# Changing an antibody Fv against a helix-turn-helix regulator

Target, a helix-turn-helix transcriptional regulator from Mammaliicoccus: MICLKDPKQFREIIYKKGLSNSGLSKKANVSAATIHNLTREMSFITPITAKKICDALDLDFDVIFRIIENDTTKKSTLA

Starting Fv: VH: QVQLVQSGAEVKKPGSSVKVSCKASGGTFSTFKISWVRQAPGQGLEWMGRILPILDRTNYAQKFQGRVTITADKSTSTAYMELSSLRSEDTAVYYCARGRSPYVDYPGYFAYWGQGTLVTVSS VL: DIQMTQSPSSVSASVGDRVTITCRASQGIDDFLAWYQQTPGKAPKLLIYAADSLESGVPSRFSGSGSGTDFTLTISSLQPEDFATYYCQQGYDLPFTFGPGTKVDIK

The predicted pose of the binder on its target:
Amino acid sequence: MICLKDPKQFREIIYKKGLSNSGLSKKANVSAATIHNLTREMSFITPITAKKICDALDLDFDVIFRIIENDTTKKSTLA
Amino acid sequence: QVQLVQSGAEVKKPGSSVKVSCKASGGTFSTFKISWVRQAPGQGLEWMGRILPILDRTNYAQKFQGRVTITADKSTSTAYMELSSLRSEDTAVYYCARGRSPYVDYPGYFAYWGQGTLVTVSS
Amino acid sequence: DIQMTQSPSSVSASVGDRVTITCRASQGIDDFLAWYQQTPGKAPKLLIYAADSLESGVPSRFSGSGSGTDFTLTISSLQPEDFATYYCQQGYDLPFTFGPGTKVDIK
């Protein structure tokens, strides 16, 4: 599961690059709802969505995102 | 087949605390936000806060900040809401609620609800 | 906090009637609006999400519209099971907030 490291920092990065949420949405080809929800810690995103955002911002993944491992049993992972 | 099953009704005295449980079944627990929503008799719905169990991350409505504690036990797929310093106006049905997906698009909507837990605060 | 209002507060209607309920947000919420149905003694049931998207298993007589601040729930032909209270809810910002409800009663 992928989420932002720091939503405040993410909003500052967008602002410093001269982008609105709608501007980032267009540049990344990601829905405006996704950008809104991401800045509000509303949800996780997919790897494809994370890549689109990183490419649009010209940033490495680890600058803005982190990966969260599911707390699952070994049986679940081996099936 | 997602189900949210809550603990039973409680009667409490003013100044005490209550802890309501919400056991989830029928799917993954840890990646979904569990919200708590209350409804006073004859009144509307009021969102109290939520937890994301995998991160142990909470958000509380300002009105309840300092009185509400929301927790989760991933091993039992159970969320808890504890409300302290109870007053008569805290008499309400308390619901837990969950969205359909852990992913973006429309995460602020509650597709699944517990049956509700009546908490009565009386002297 | 985003304030949600609803109109009317109640409506008396007959089976087969068209019923329209409106919801207004105190600021723009794009399409982050849900509608719930609640019968006495039961939990709310999600009907509409994203202003106009029908939840799975909800009859097609329910429809939603609107964006920004003004939203509408329509029941095209009221059925006996539709006599309930209806709530709108914004999912745009925390805290999530609900409208005060609209009671649909049998005439």
């Amino acid at each position: 599961m992928i989420c932002l490291k720091d939503p405040k920092q993410f909003r500052e990065i967008i602002y410093k690059k001269g982008l609105s949420n709608s501007g980032l949405s267009k540049k990344a080809n990601v829905s405006a709802a996704t950008i809104h929800n991401l800045t509000r810690e509303m949800s996780f995103i997919t790897p494809i969505t994370a890549k689109k955002i990183c490419d649009a911002l010209d940033l490495d993944f680890d600058v803005i995102f982190r990966i969260i491992e599911n707390d699952t049993t070994k049986k679940s992972t081996l099936a | 087949q997602v189900q949210l099953v809550q603990s039973g009704a409680e009667v409490k005295k003013p100044g005490s605390s209550v802890k309501v449980s919400c056991k989830a079944s029928g799917g993954t627990f840890s990646t979904f936000k569990i919200s708590w929503v209350r409804q006073a008799p004859g009144q509307g719905l009021e969102w109290m806060g939520r937890i994301l169990p995998i991160l142990d991350r909470t958000n509380y409505a300002q009105k309840f900040q300092g009185r509400v504690t929301i927790t989760a036990d991933k091993s039992t797929s159970t969320a808890y809401m504890e409300l302290s310093s109870l007053r008569s106006e805290d008499t309400a049905v308390y619901y837990c609620a969950r969205g359909r997906s852990p992913y973006v698009d429309y995460p602020g909507y509650f597709a699944y609800w517990g049956q509700g837990t009546l908490v009565t605060v009386s002297s | 906090d985003i304030q949600m209002t609803q109109s009317p507060s109640s409506v008396s209607a007959s089976v087969g009637d068209r019923v329209t309920i409106t919801c207004r947000a105190s600021q723009g919420i794009d399409d982050f609006l849900a509608w719930y149905q609640q019968t006495p003694g039961k939990a709310p049931k999600l009907l509409i999400y994203a202003a106009d998207s029908l939840e799975s298993g909800v009859p097609s007589r329910f429809s939603g519209s609107g964006s920004g601040t003004d939203f509408t729930l329509t029941i095209s032909s009221l059925q006996p099971e539709d006599f309930a209270t209806y709530y709108c809810q914004q999912g745009y910002d925390l805290p999530f907030t609900f409208g005060p409800g609209t009671k649909v009663d049998i005439k």

Antibody residues are marked HC (heavy chain) or LC (light chain) and numbered sequentially along each chain; unmarked residues belong to the target. All structures and outcomes here were computed from models of the interface, and none was measured.

The site combined helical residues, including A33, H36, N37 and R40, a loop from E41 to T46, and nearby M1, I68 and N70. CDR-H3 lay across N37 and the loop, CDR-H2 met F44 and I68, and the light chain reached the helical side. Each step was compared with the template, the best design up to that point.

## HC V104→A

With HC V104→A, in CDR-H3, predicted affinity increased greatly, and this became the template. Valine had made a backbone hydrogen bond to S43. Alanine rested against T34, hydrogen-bonded through its backbone to N37 and paired with the backbone of F44. HC K33 and HC R50 also replaced HC R57 as salt-bridge partners of E41. The smaller side chain probably let the loop seat more closely.

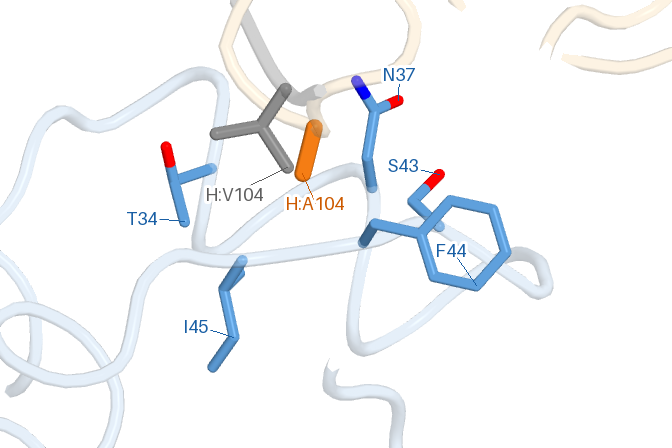
HC V104→A near T34, N37, S43 and F44, with the old side chain gray, the new one orange and target residues blue. Dashes in these pictures mark polar contacts in a single prediction; only those that persist from model to model count as bonds in the text.

## LC Y92→E + D93→N

The CDR-L3 changes LC Y92→E + D93→N ranked lower. Glutamate preserved tyrosine's contacts with H36, but asparagine reduced the salt bridge with R40 to a hydrogen bond. Losing that charge pair is a plausible cost, although neither change was tested alone.

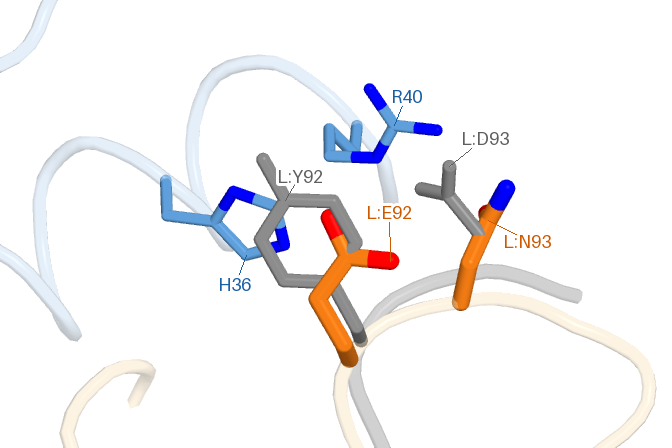
LC Y92→E + D93→N beside H36 and R40.

## HC I54→M + LC Y92→L

HC I54→M + LC Y92→L underperformed in silico. In CDR-H2, methionine kept F44 and I68 and extended to M1 and N70. Leucine still met H36, though LC F32 lost touch with it. A wider reach did not ensure a better fit, and the contacts leave the cause unclear.

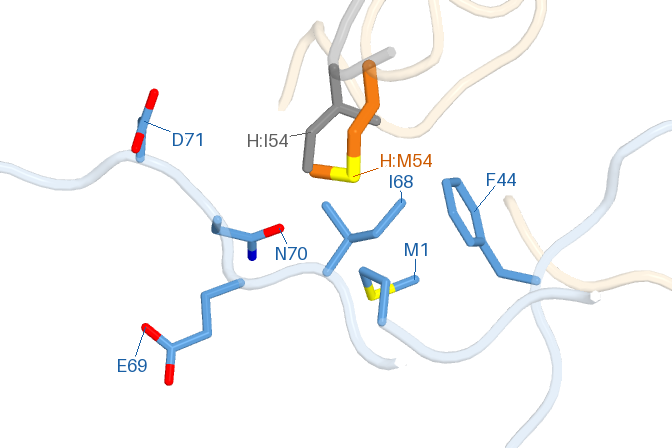
HC I54→M among M1, F44, I68 and N70.

## HC R57→Y + Y103→V

The calculation disfavored HC R57→Y + Y103→V. Tyrosine in CDR-H2 lay against M42, as arginine had. In CDR-H3, a ring spanning M1, F44, I45 and T46 gave way to a valine that only grazed F44, and HC I54 lost F44. Thinner hydrophobic packing may explain the decline.

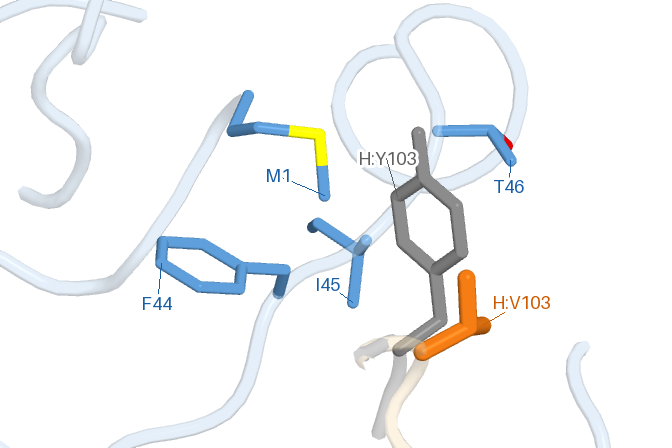
HC Y103→V facing M1, F44, I45 and T46.

## HC P107→F + LC F96→R

HC P107→F + LC F96→R gave a better predicted binder, and both changes were carried forward. Where proline had touched N37, phenylalanine covered A33, and the HC Y106 backbone gained a hydrogen bond to N37. In CDR-L3, a ring with no lasting target contact became an arginine salt-bridged to E41. Either the nonpolar contact or the charge pairing could have helped.

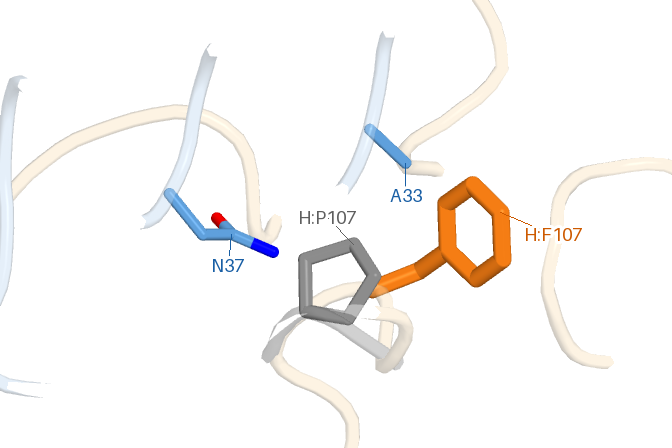
HC P107→F near A33 and N37.

## HC A104→V

Restoring valine with HC A104→V ranked far lower. It retained the F44 backbone bond and pressed against T34, N37 and S43, but backbone bonds from HC positions 104 and 106 to N37 disappeared, and HC F107 left A33. This agreed with the first step: the space appears too tight for a branched side chain.

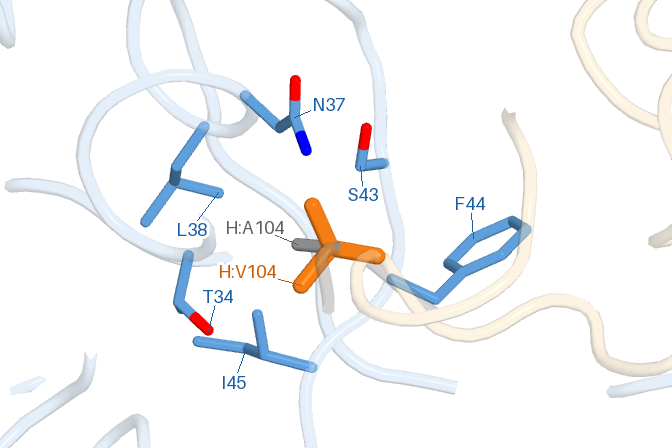
HC A104→V among T34, N37, S43 and F44.

## HC I54→T

Predicted affinity decreased with HC I54→T. Isoleucine had bridged F44, I68 and N70, whereas threonine reached only F44. The shorter, more polar residue presumably covered this largely hydrophobic patch less well.

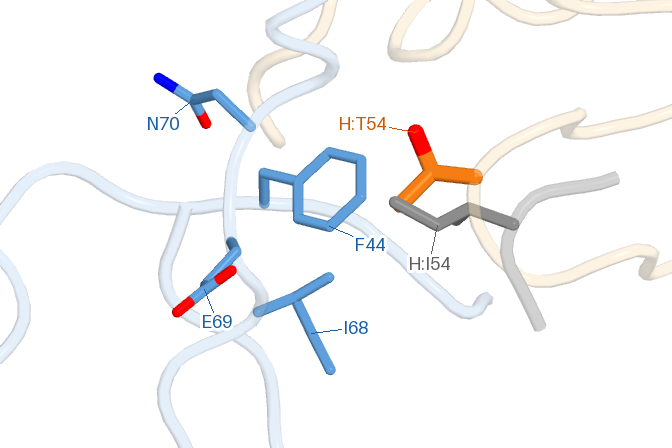
HC I54→T beside F44, I68 and N70.

## HC D105→P + Y106→S

HC D105→P + Y106→S outperformed the template in silico and replaced it. Aspartate had merely brushed T34 and N37, while proline settled against A33. Serine kept the backbone bond to N37, which needs no aromatic ring, and HC A104 gained packing with N37. Proline may also have stiffened CDR-H3, but the two contributions cannot be separated.

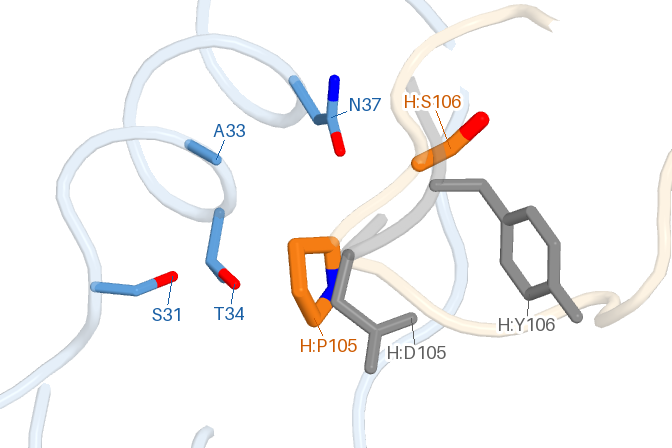
HC D105→P + Y106→S near S31, A33, T34 and N37.

## HC T31→I + L55→M

HC T31→I + L55→M made a much poorer predicted binder. Isoleucine in CDR-H1 kept M1 and added N70, and methionine in CDR-H2 matched leucine's contacts with M42 and I68. Farther away, HC S106 lost its bond to N37 and HC F107 moved from A33 to N37, E41 and S43. The cost may therefore have been indirect.

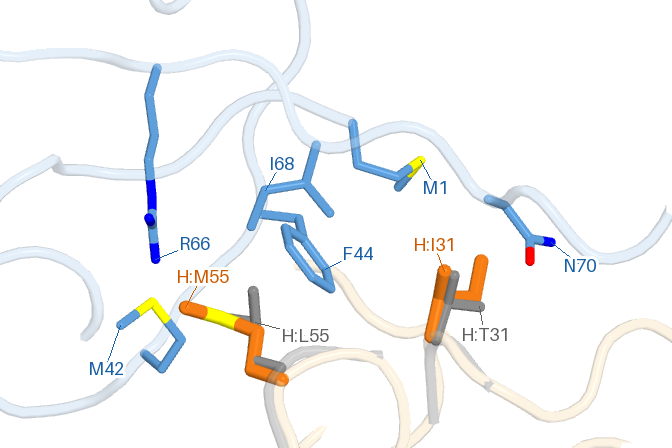
HC T31→I + L55→M with M1, M42, I68 and N70.

## HC Y103→V + S106→E

HC Y103→V + S106→E ranked about level with the template, which stayed in place. Valine gave up M1 but this time held F44 and I45. Glutamate kept the N37 backbone bond and added a hydrogen bond to S43. A gain may have offset a loss, or both changes may have mattered little.

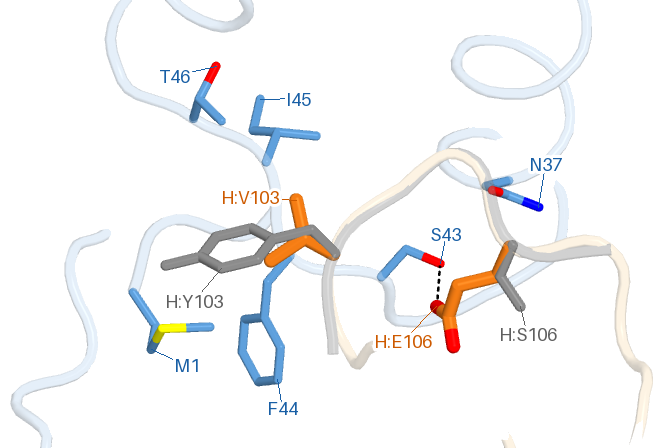
HC Y103→V + S106→E near M1, N37, S43, F44 and I45.

## HC S106→R + LC F32→W

After HC S106→R + LC F32→W, predicted affinity fell sharply. Arginine lost serine's bond to N37 and found no stable partner. In CDR-L1, tryptophan kept A33 but exchanged H36 for N37. The Fv moved on the target, breaking the salt bridge from HC K33 to E41 and bringing LC D93 near that same acidic residue. Added bulk at either position could have forced the move.

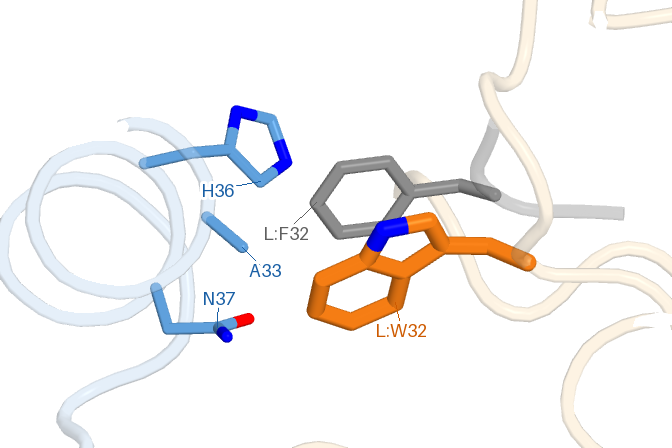
LC F32→W beside A33, H36 and N37.

## HC I54→Y + F107→V

HC I54→Y + F107→V was strongly disfavored by the calculation. Tyrosine kept I68 but lost F44 and N70, and valine touched E41 instead of A33. The Fv again sat differently, without the HC K33 salt bridge to E41. Disturbing nonpolar contacts on both sides of the site probably loosened the fit.

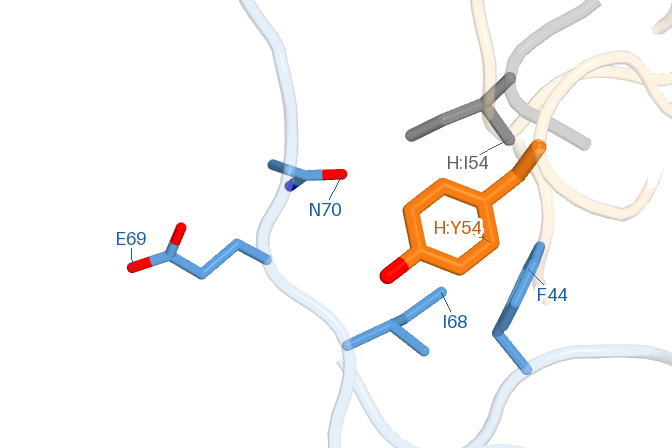
HC I54→Y near F44, I68 and N70.

## HC R50→S + L52→Q

The CDR-H2 changes HC R50→S + L52→Q underperformed by a wide margin in silico. Short, neutral serine could not replace arginine's salt bridge to E41. Glutamine only skimmed E41, M42 and F44, where leucine had nestled against the F44 ring. Both the electrostatic and the hydrophobic loss are likely contributors.

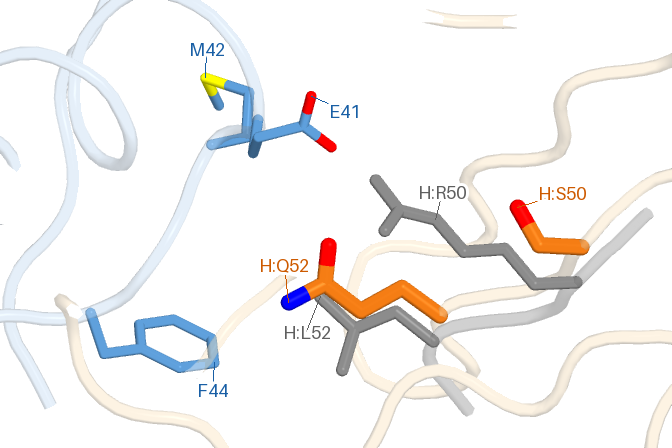
HC R50→S + L52→Q facing E41, M42 and F44.

## HC R50→K + LC F32→L

Though chemically conservative, HC R50→K + LC F32→L ranked far lower. Lysine maintained the E41 salt bridge, while leucine kept A33 but lost H36. HC S106 also released N37, and HC F107 left A33. Preserving charge was not enough, which suggests that shape mattered at one or both positions.

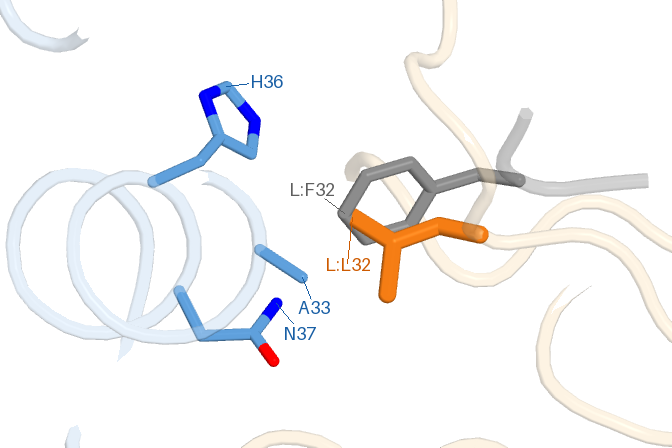
LC F32→L near A33, H36 and N37.

## HC A104→S

HC A104→S produced a large decrease in predicted affinity. Serine retained the F44 backbone bond but lost alanine's packing with T34 and N37. HC P105 and HC F107 both left A33, and HC S106 lost N37. Taken with valine, this suggests a space that suits a residue both small and nonpolar.

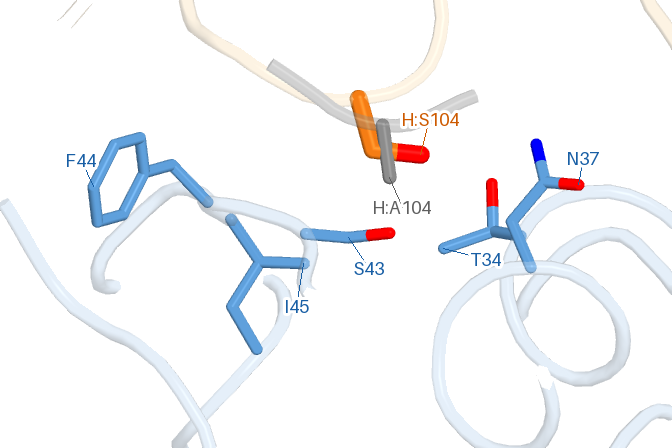
HC A104→S among T34, N37 and F44.

## HC Y103→F

Predicted affinity was essentially unchanged by HC Y103→F, and the template kept tyrosine. Both rings contacted M1, F44 and I45, so the hydroxyl seems to have contributed little.

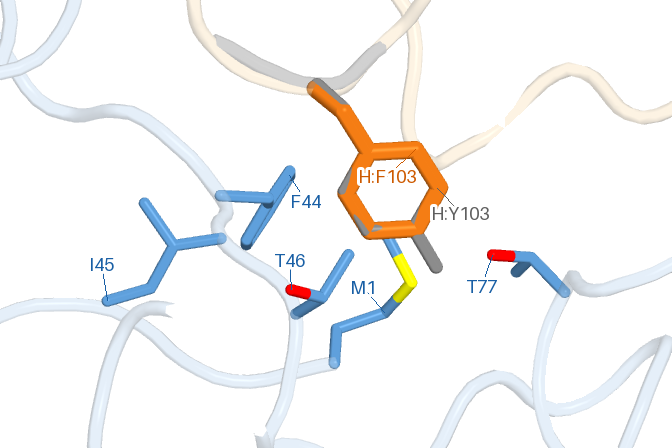
HC Y103→F beside M1, F44 and I45.

## HC P105→N + LC Y92→R

HC P105→N + LC Y92→R was a poorer predicted binder. Asparagine lost proline's contact with A33 and lay only loosely near S31 and T34. Arginine preserved the H36 contacts, but neighboring LC D93 lost its salt bridge to R40. The new positive charge may have competed for that aspartate, although the missing proline could equally be responsible.

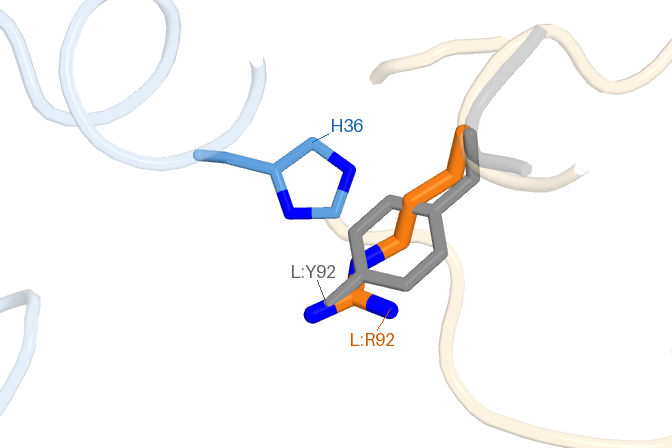
LC Y92→R next to H36.

## LC G91→A

The calculation heavily disfavored LC G91→A, in CDR-L3. Glycine had no persistent target contact, and alanine came only marginally into contact with N37 and E41. Yet HC S106 lost N37, and HC F107 moved from A33 to N37, E41 and S43. The added methyl group may have crowded CDR-H3 or altered a backbone shape that glycine allowed.

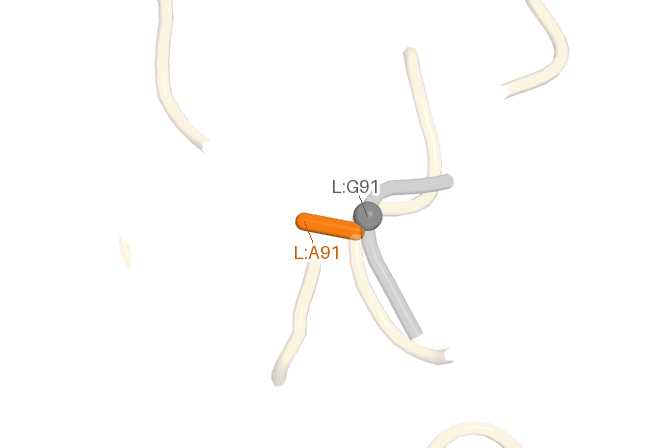
The LC G91→A change, with no target residue close enough to be drawn.

## The resulting design

The best design carried HC V104→A + D105→P + Y106→S + P107→F and LC F96→R. It ranked far higher than the starting Fv, and its interface was predicted with confidence.

Final Fv: VH: QVQLVQSGAEVKKPGSSVKVSCKASGGTFSTFKISWVRQAPGQGLEWMGRILPILDRTNYAQKFQGRVTITADKSTSTAYMELSSLRSEDTAVYYCARGRSPYAPSFGYFAYWGQGTLVTVSS VL: DIQMTQSPSSVSASVGDRVTITCRASQGIDDFLAWYQQTPGKAPKLLIYAADSLESGVPSRFSGSGSGTDFTLTISSLQPEDFATYYCQQGYDLPRTFGPGTKVDIK

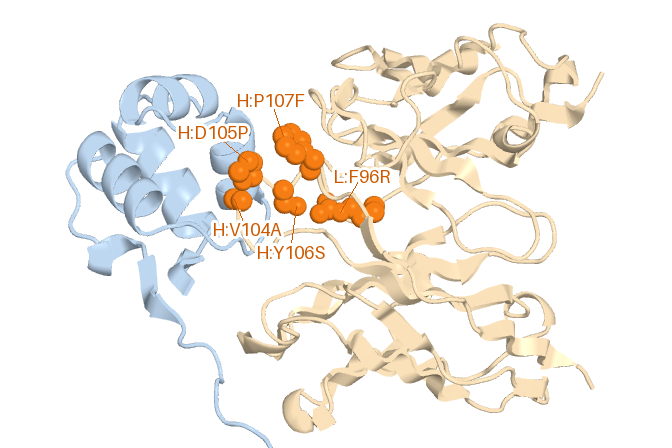
The final complex, with the target pale blue, the Fv pale orange and side chains that differ from the start as orange spheres.

## What the target wants from a binder

The predictions favor a closely seated CDR-H3. The clearest preference was for small, nonpolar alanine at HC 104, against T34 and N37 and backbone-bonded to F44. The favored loop also covered A33 with HC P105 and HC F107 and offered N37 the backbone of HC 106. Loss of that arrangement accompanied many of the largest declines, even when the change lay elsewhere.

Around M1, M42, F44, I45 and I68, the models favor hydrophobic side chains: HC L52, HC I54, HC L55 and either tyrosine or phenylalanine at HC 103. They place the positive charges of HC K33, HC R50 and LC R96 around E41, the negative charge of LC D93 at R40, and the rings of LC F32 and LC Y92 against H36. Many of these preferences rest on paired changes and are less certain individually.

The calculations argue against branching or a hydroxyl at HC 104, a short polar residue at HC 54, and even a methyl group at LC 91. They also suggest caution in resizing LC F32 or removing the salt bridges to R40 and E41.